# A minibinder for a DUF5063 domain-containing protein

The target, a DUF5063 domain-containing protein from Gammaproteobacteria: MSPQIEELQALARNYCELVESLQEGNTQWLQEVAGLLPRLHAAVAALNLPTPRNCHYTAADLDARFELYTYLRQLLGERDSYWMEYDVAGDGQSMSGSLADDLTDIYCELKSGLNMLDGHPQRAVEGWHLGFHLHWGQHLLDAERHLYDLNARNQLAT

The starting binder, 70 residues long: MEEFTEESAEQLRRTLEAIADDDDEDLSDDERFVEMYRLFRLYVRRAFADGDDEMIKRFYDVAKEYYRRR

Co-folded model of the target and the binder:
């Protein structure tokens, strides 16, 4: 297994374990997430894989996704929502975002691959790579940007 | 704003059905899924600023009809 794939798997595990441990009172969780996401981004970018073709994309369990989203949104409070300019070059629009939604999307994607590792390790990595190009990459970028802004305002402490 | 939430959810349903039923495009099943997911995301994103979890839940319930788990 390549060092790049090993790093990605370790970061995916660390992220999901962090999210799963929130009910146990981790008061440093947002600071830890802010440190993990840039490393996760670098690890997936380092894969140098072609985008997989003819792979079936597995959707998350939307009931479980909504439950996590609402939990994180309540935990984040006023730190959850942000605005961004969308399609500025064209007919620019403001669009709201949610850090809880970003973190939930990343969690669901990474967890799906972790559940495949014992039986289908290649499919897990290909799924993460394909999903990065399809959806959770955008959430990762949006989360990194918002966490940068929160840190600049000293709002990462819970 | 129960009426606005239901109206928005029905609009999402009709739009997702249009994408799911569109066989005139040269799209794979995965590409069609991504298009529907992006549309669902746009509806949900418009509700984040209001903190309207009831509207967001309705959008999730509508989207569940079009998603497939492997």
């Amino acid at each position: 297994m390549s060092p790049q794939i090993e790093e990605l798997q370790a970061l995916a595990r660390n992220y999901c374990e962090l999210v799963e441990s929130l009910q146990e009172g981790n008061t440093q969780w947002l600071q830890e997430v802010a440190g993990l996401l840039p490393r996760l981004h670098a690890a997936v970018a380092a894969l140098n894989l072609p985008t997989p073709r003819n792979c079936h994309y597995t959707a998350a369990d939307l009931d479980a996704r909504f439950e996590l989203y609402t939990y994180l949104r309540q935990l984040l409070g006023e730190r959850d929502s942000y605005w961004m300019e969308y399609d500025v070059a064209g007919d620019g629009q403001s669009m709201s975002g949610s850090l809880a939604d970003d973190l939930t999307d990343i969690y669901c994607e990474l967890k799906s691959g972790l559940n495949m590792l014992d039986g289908h390790p290649q499919r897990a990595v290909e799924g993460w790579h394909l999903g990065f190009h399809l959806h959770w990459g955008q959430h990762l970028l949006d989360a990194e940007r918002h966490l940068y802004d929160l840190n600049a305002r000293n709002q990462l402490a819970t | 704003m129960e009426e606005f939430t239901e109206e928005s959810a029905e609009q999402l349903r009709r739009t997702l059905e249009a994408i799911a039923d569109d066989d005139d495009e040269d799209l794979s099943d995965d590409e069609r899924f991504v298009e529907m997911y992006r549309l669902f995301r746009l509806y949900v994103r418009r509700a984040f600023a209001d903190g309207d979890d009831e509207m967001i839940k309705r959008f999730y319930d509508v989207a569940k009809e079009y998603y497939r788990r492997r």

The site centres on a target helix bearing Leu62, Asp63, Arg65, Phe66, Tyr69 and Arg73. Around it lie a loop from Asn54 to Ala60, a strand from Met95 to Ser98, the acidic Asp101 and Asp105, and Leu134, His135 and His139. The binder meets this surface mainly with its second and third helices. All structures and binding effects here are computed, not measured.

## Round 1: p.Gly51Arg

If p.Gly51Arg is made, the binder is predicted to bind about equally well. This loop position keeps its backbone hydrogen bond to target Arg73 and gains one to the backbone of target Gly77. Packing against Arg73 also brings positive charges together, perhaps cancelling the gain. Gly51 stays.

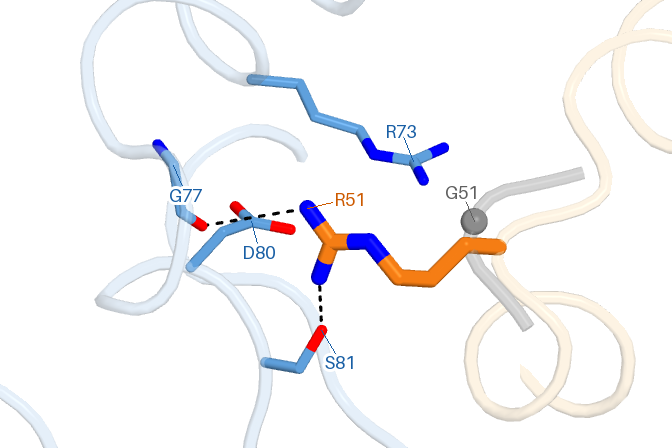
p.Gly51Arg near target Arg73 and Gly77, with the old side chain gray, the new one orange and target residues blue. These views use one predicted model apiece and draw its polar contacts as dashes; a bond that most other predictions lack is treated as absent in the text.

## Round 2: p.Val34Ile + p.Arg38Ile

This pair renders the binder neither more nor less potent in prediction. On helix 2, Ile34 adds target Tyr57 to valine's contact with target Leu134, and Ile38 rests on that leucine, which arginine only grazed. Binder Arg41, however, leaves target His139. The extra nonpolar contact brings no evident net gain, and neither mutation is kept.

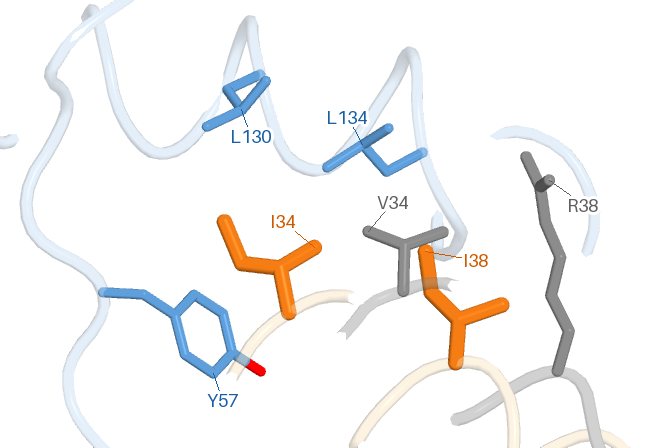
p.Val34Ile + p.Arg38Ile beside target Tyr57, Leu130 and Leu134.

## Round 3: p.Arg41Lys + p.Arg70Lys

All told, this variant is predicted to bind much as before. Lys41 trades packing on target His139 for a salt bridge to target Asp101, but approaches the like-charged target Arg65, so attraction and repulsion may balance. Terminal Lys70 loses arginine's faint contact with the target loop. The working design is unchanged.

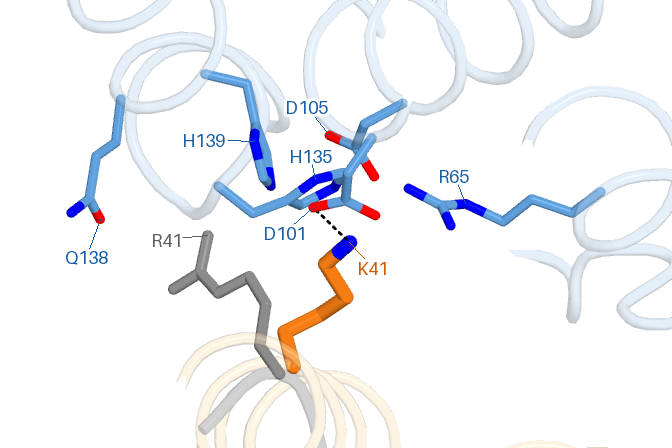
p.Arg41Lys among target Arg65, Asp101, Asp105 and His139.

## Round 4: p.Lys64Arg + p.Arg70Glu

With these mutations, predicted binding is far worse. Lys64, on helix 3, lies against target Leu62 and pairs with target Asp63, whereas Arg70 is peripheral. The variant has no reliable bound model, so contacts cannot show whether the broader cation or the charge reversal is responsible. Both are dropped.

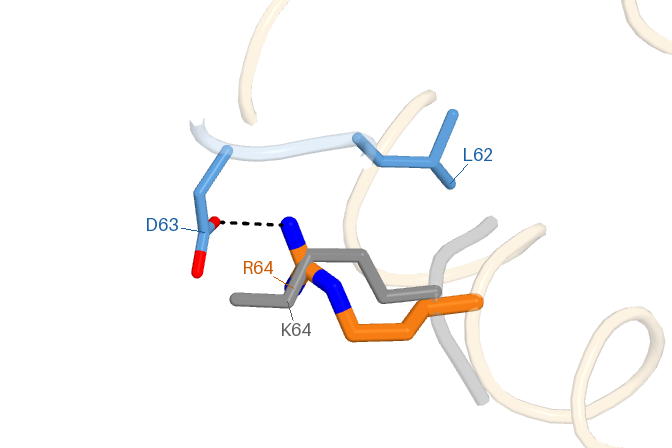
p.Lys64Arg beside target Leu62 and Asp63.

## Round 5: p.Asp53Met

The mutation p.Asp53Met renders the binder more potent in prediction. Aspartate on helix 3 forms a salt bridge with target Arg73; methionine instead packs against the target's Phe66, Tyr69, Thr70 and Arg73. Covering this aromatic patch with a flexible, nonpolar chain is probably worth more than the ion pair, which must compete with water. Met53 enters the working design.

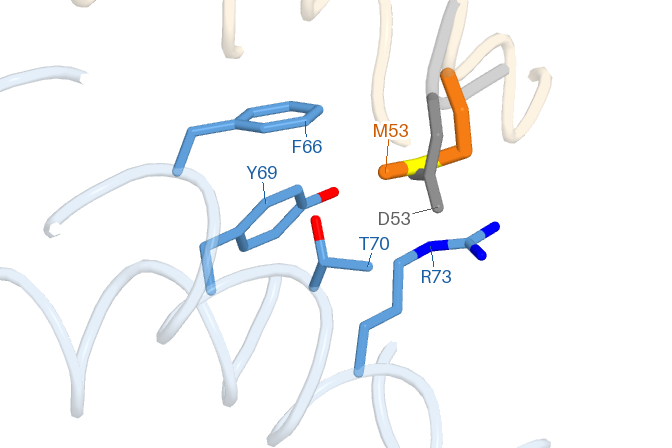
p.Asp53Met against target Phe66, Tyr69, Thr70 and Arg73.

## Round 6: p.Phe33Leu + p.Phe48Ile

Overall, this variant is predicted to bind more strongly. Leu33 retains phenylalanine's contact with target Tyr57. Ile48 keeps the target's Tyr69 and Asp101 but releases its strand from Ser96 to Ser98, while binder Tyr37 gains a hydrogen bond to target Arg65. Smaller side chains may let helix 2 settle better, though neither mutation is tested alone. Both are carried forward.

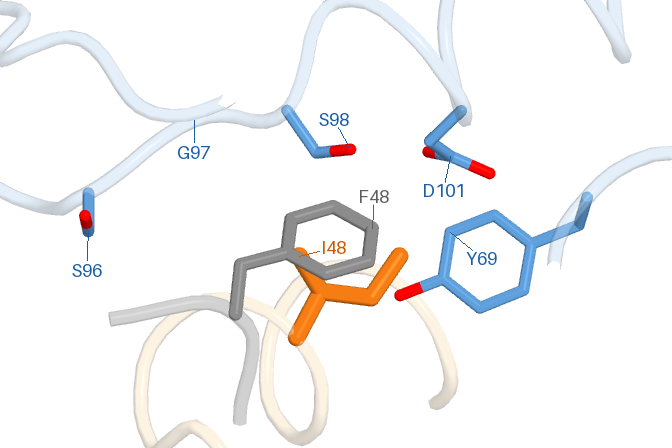
p.Phe48Ile near target Tyr69, Ser96, Gly97, Ser98 and Asp101.

## Round 7: p.Arg45Glu + p.Ala49Glu + p.Lys64Pro

If these mutations are made, the binder is expected to bind far worse. In the working design, Arg45 and Lys64 pair with target Asp142 and Asp63 respectively, and Ala49 touches target Met95. No dependable complex emerges for the variant. New carboxylates near an acidic surface and a proline within helix 3 are all plausible causes, and none is retained.

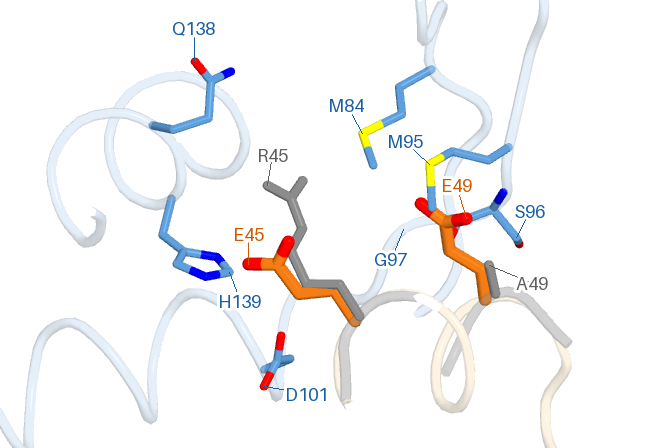
p.Arg45Glu + p.Ala49Glu laid onto the earlier design's pose, near target Met95, Ser96, Asp101 and His139.

## Round 8: p.Met53Thr + p.Tyr60Trp + p.Tyr67Val

These mutations render the binder far less potent in prediction, leaving its placement uncertain. All alter the face of helix 3, where Met53 covers target Phe66 and Tyr69, Tyr60 hydrogen-bonds to target Arg65, and Tyr67 touches target Leu62. Threonine and valine may fall short, or tryptophan may crowd its site. The set is discarded.

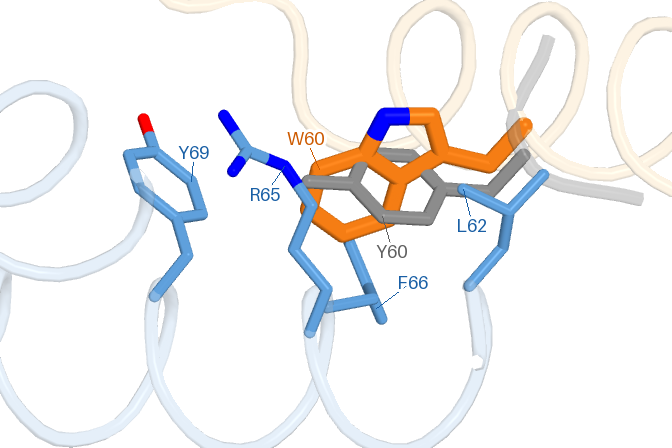
p.Tyr60Trp among target Leu62, Arg65, Phe66 and Tyr69.

## Round 9: p.Arg45His + p.Lys57Phe

Taken together, these changes give far weaker predicted binding. Histidine, shorter and mostly neutral, is unlikely to reproduce the salt bridge from Arg45 to target Asp142. Phenylalanine might seem suited to replace Lys57 against target Phe66, but without a trustworthy pose neither effect can be judged. Both original residues stay.

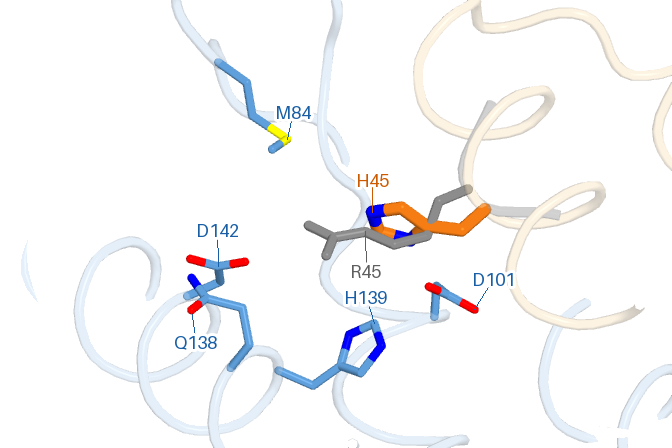
p.Arg45His near target Asp101, His139 and Asp142.

## Round 10: p.Tyr60Phe

If p.Tyr60Phe is made, predicted binding worsens. The ring still packs against the target's Leu62, Arg65 and Phe66, but the hydrogen bond to Arg65 disappears. Since only the hydroxyl is removed, that bond probably matters. Tyr60 remains.

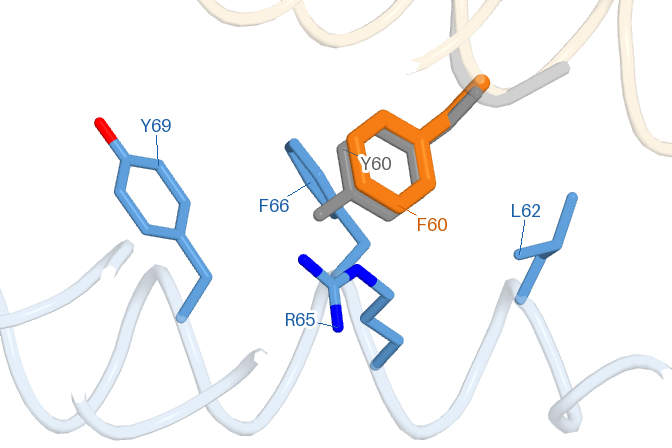
p.Tyr60Phe beside target Leu62, Arg65 and Phe66.

## Round 11: p.Asp30Glu + p.Tyr60Arg

This pair renders the binder less potent in prediction. Glu30 hydrogen-bonds to target His56 but loses aspartate's contact with target Cys55. Arg60 gains a salt bridge to target Asp63 while abandoning target Arg65. That loss echoes round 10, although Glu30 may contribute. Neither is kept.

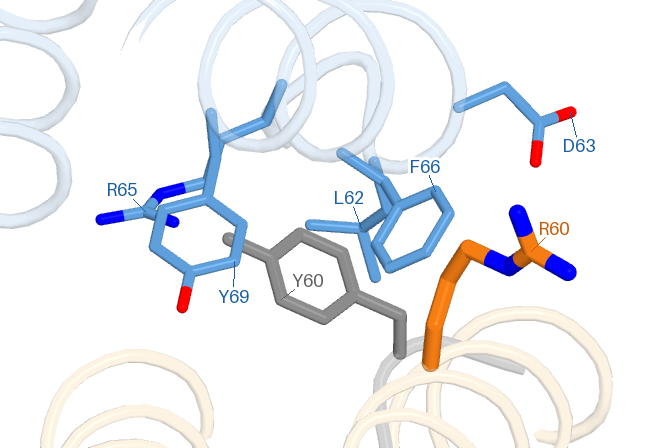
p.Tyr60Arg near target Leu62, Asp63, Arg65 and Phe66.

## Round 12: p.Glu31Asp + p.Arg41Glu + p.Ala49Ser

All told, this variant is predicted to bind more strongly. Asp31 hydrogen-bonds to target Asn54, which glutamate scarcely reached, and Ser49 adds a bond to the backbone of target Ser96 while still touching target Met95. At position 41, the bond to target His139 persists but the charges swap roles: glutamate pairs with target Arg65 and sits near the target's Asp101 and Asp105, arginine's former partners.

Binder Arg45 also loses its salt bridge to target Asp142. The new polar contacts apparently outweigh these costs, though no single mutation can be credited. All three join the working design.

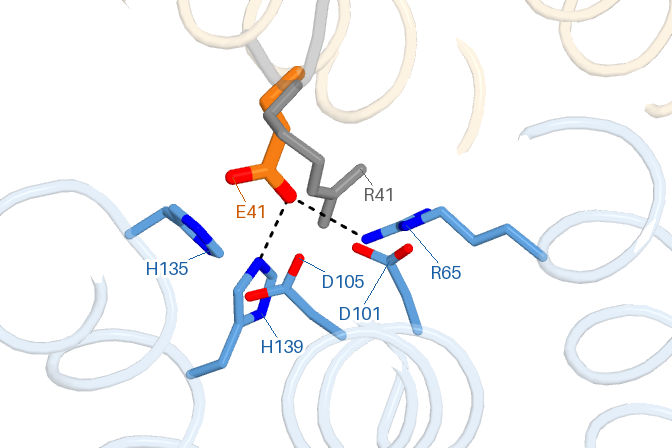
p.Arg41Glu among target Arg65, Asp101, Asp105 and His139.

## Round 13: p.Ile56Val + p.Tyr67Gln

With this pair, the binder is expected to bind worse. Val56 touches target Phe66 in place of target Tyr69. Tyr67 now hydrogen-bonds to target Tyr57 and spreads over the target's Tyr57, Ala59, Ala60 and Leu62; glutamine keeps only Leu62 and a bond to the Ala60 backbone. Reduced coverage may explain the decline, and both mutations are dropped.

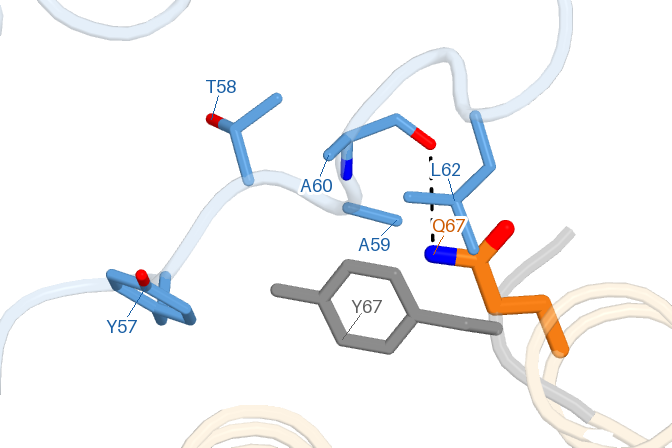
p.Tyr67Gln beside target Tyr57, Ala59, Ala60 and Leu62.

## Round 14: p.Val44Lys

The mutation p.Val44Lys renders the binder far less potent in prediction. Valine on helix 2 has no lasting target contact, while lysine bridges to target Asp101 but approaches target Arg65. Binder Asp30 and Phe40 lose contact with target Tyr57 and Leu62 respectively, suggesting that the long cation displaces the helix. Val44 stays.

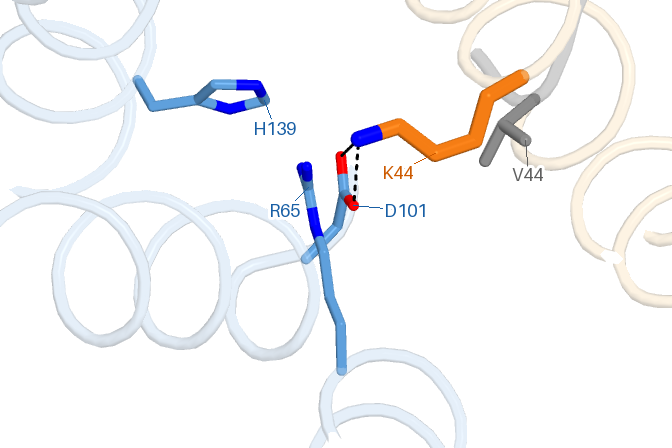
p.Val44Lys near target Arg65, Asp101 and His139.

## Round 15: p.Asp30Leu + p.Leu33Gln

On balance, this variant is predicted to bind more weakly. Asp30 hydrogen-bonds to the backbone of target His56 and Tyr57, which leucine's side chain cannot do, although it packs on target Tyr57 and Leu130. Gln33 gives up leucine's hold on target Tyr57 and Ala59. The loop seems to prefer the earlier arrangement of polar and nonpolar groups, which is retained.

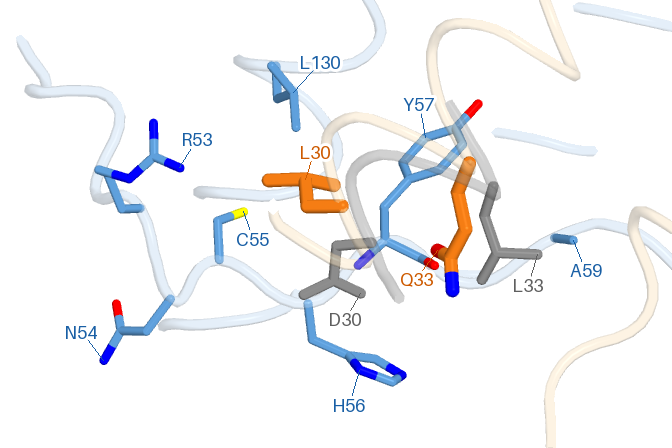
p.Asp30Leu + p.Leu33Gln near target His56, Tyr57, Ala59 and Leu130.

## Round 16: p.Leu42Pro + p.Val44Lys

If both mutations are made, predicted binding is far worse. Neither original residue steadily touches the target. Pro42 merely brushes target Tyr86, while Lys44 pairs with target Asp101 and Asp105, and binder Tyr37 loses its bond to the latter. As in round 14, new salt bridges appear to come at the expense of neighbouring contacts. The pair is discarded.

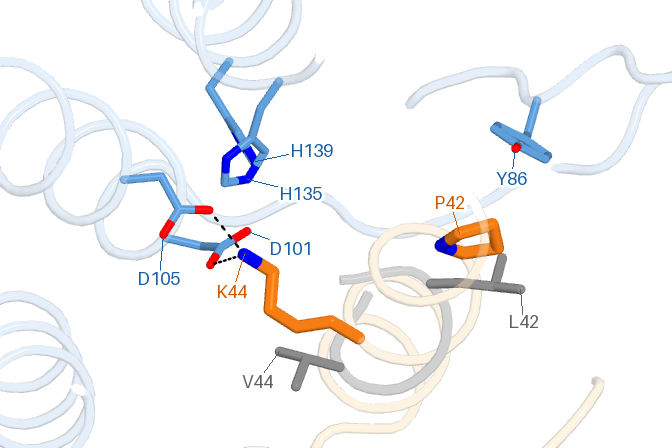
p.Leu42Pro + p.Val44Lys near target Tyr86, Asp101 and Asp105.

## Round 17: p.Leu42Pro

Alone, p.Leu42Pro renders the binder far less potent in prediction, with no credible bound pose. Leu42 has no steady target contact to lose, so the likely cause is structural: proline lacks the amide hydrogen needed within helix 2. Leu42 stays.

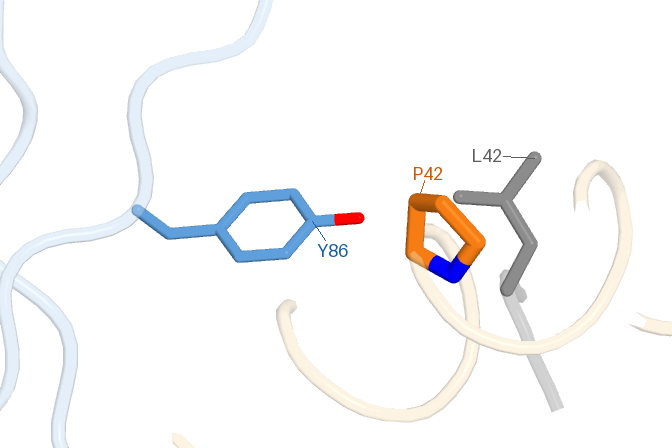
p.Leu42Pro near target Tyr86.

## The final design

The best design is that of round 12, combining p.Glu31Asp + p.Phe33Leu + p.Arg41Glu + p.Phe48Ile + p.Ala49Ser + p.Asp53Met. It has a confidently modelled interface and is predicted to bind far better than the start.

Its sequence: MEEFTEESAEQLRRTLEAIADDDDEDLSDDDRLVEMYRLFELYVRRAISDGDMEMIKRFYDVAKEYYRRR

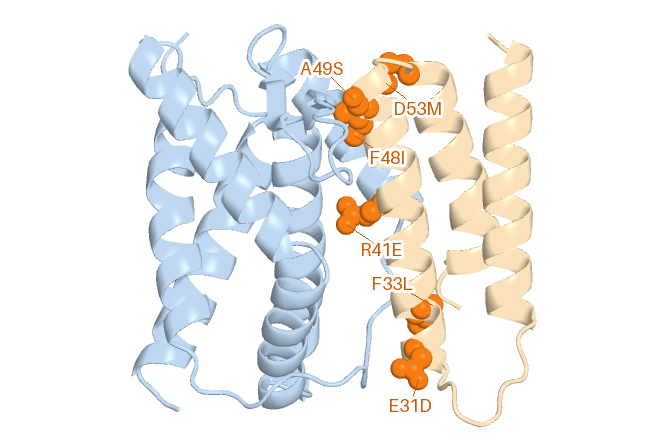
The whole final complex, target pale blue and binder pale orange, with side chains that differ from the start as orange spheres.

## What the target wants

Along the target's central helix, the predictions favor nonpolar cover for Tyr69 from binder Ile48, Met53 and Ile56. Target Arg65 is well served by hydrogen bonds from binder Tyr37 and Tyr60, with Glu41 accommodated alongside, and binder Lys64 complements target Asp63. The target loop appears to suit short carboxylates at binder positions 30 and 31, leucine at 33 and tyrosine at 67, while binder Ser49 bonds to the target strand. Of these preferences, Met53 and the Tyr60 hydroxyl rest on single mutations; the others come from combinations or modelled contacts.

The predictions argue against proline within the binding helices, lysine at binder position 44, and salt bridges gained at the cost of existing packing and hydrogen bonds.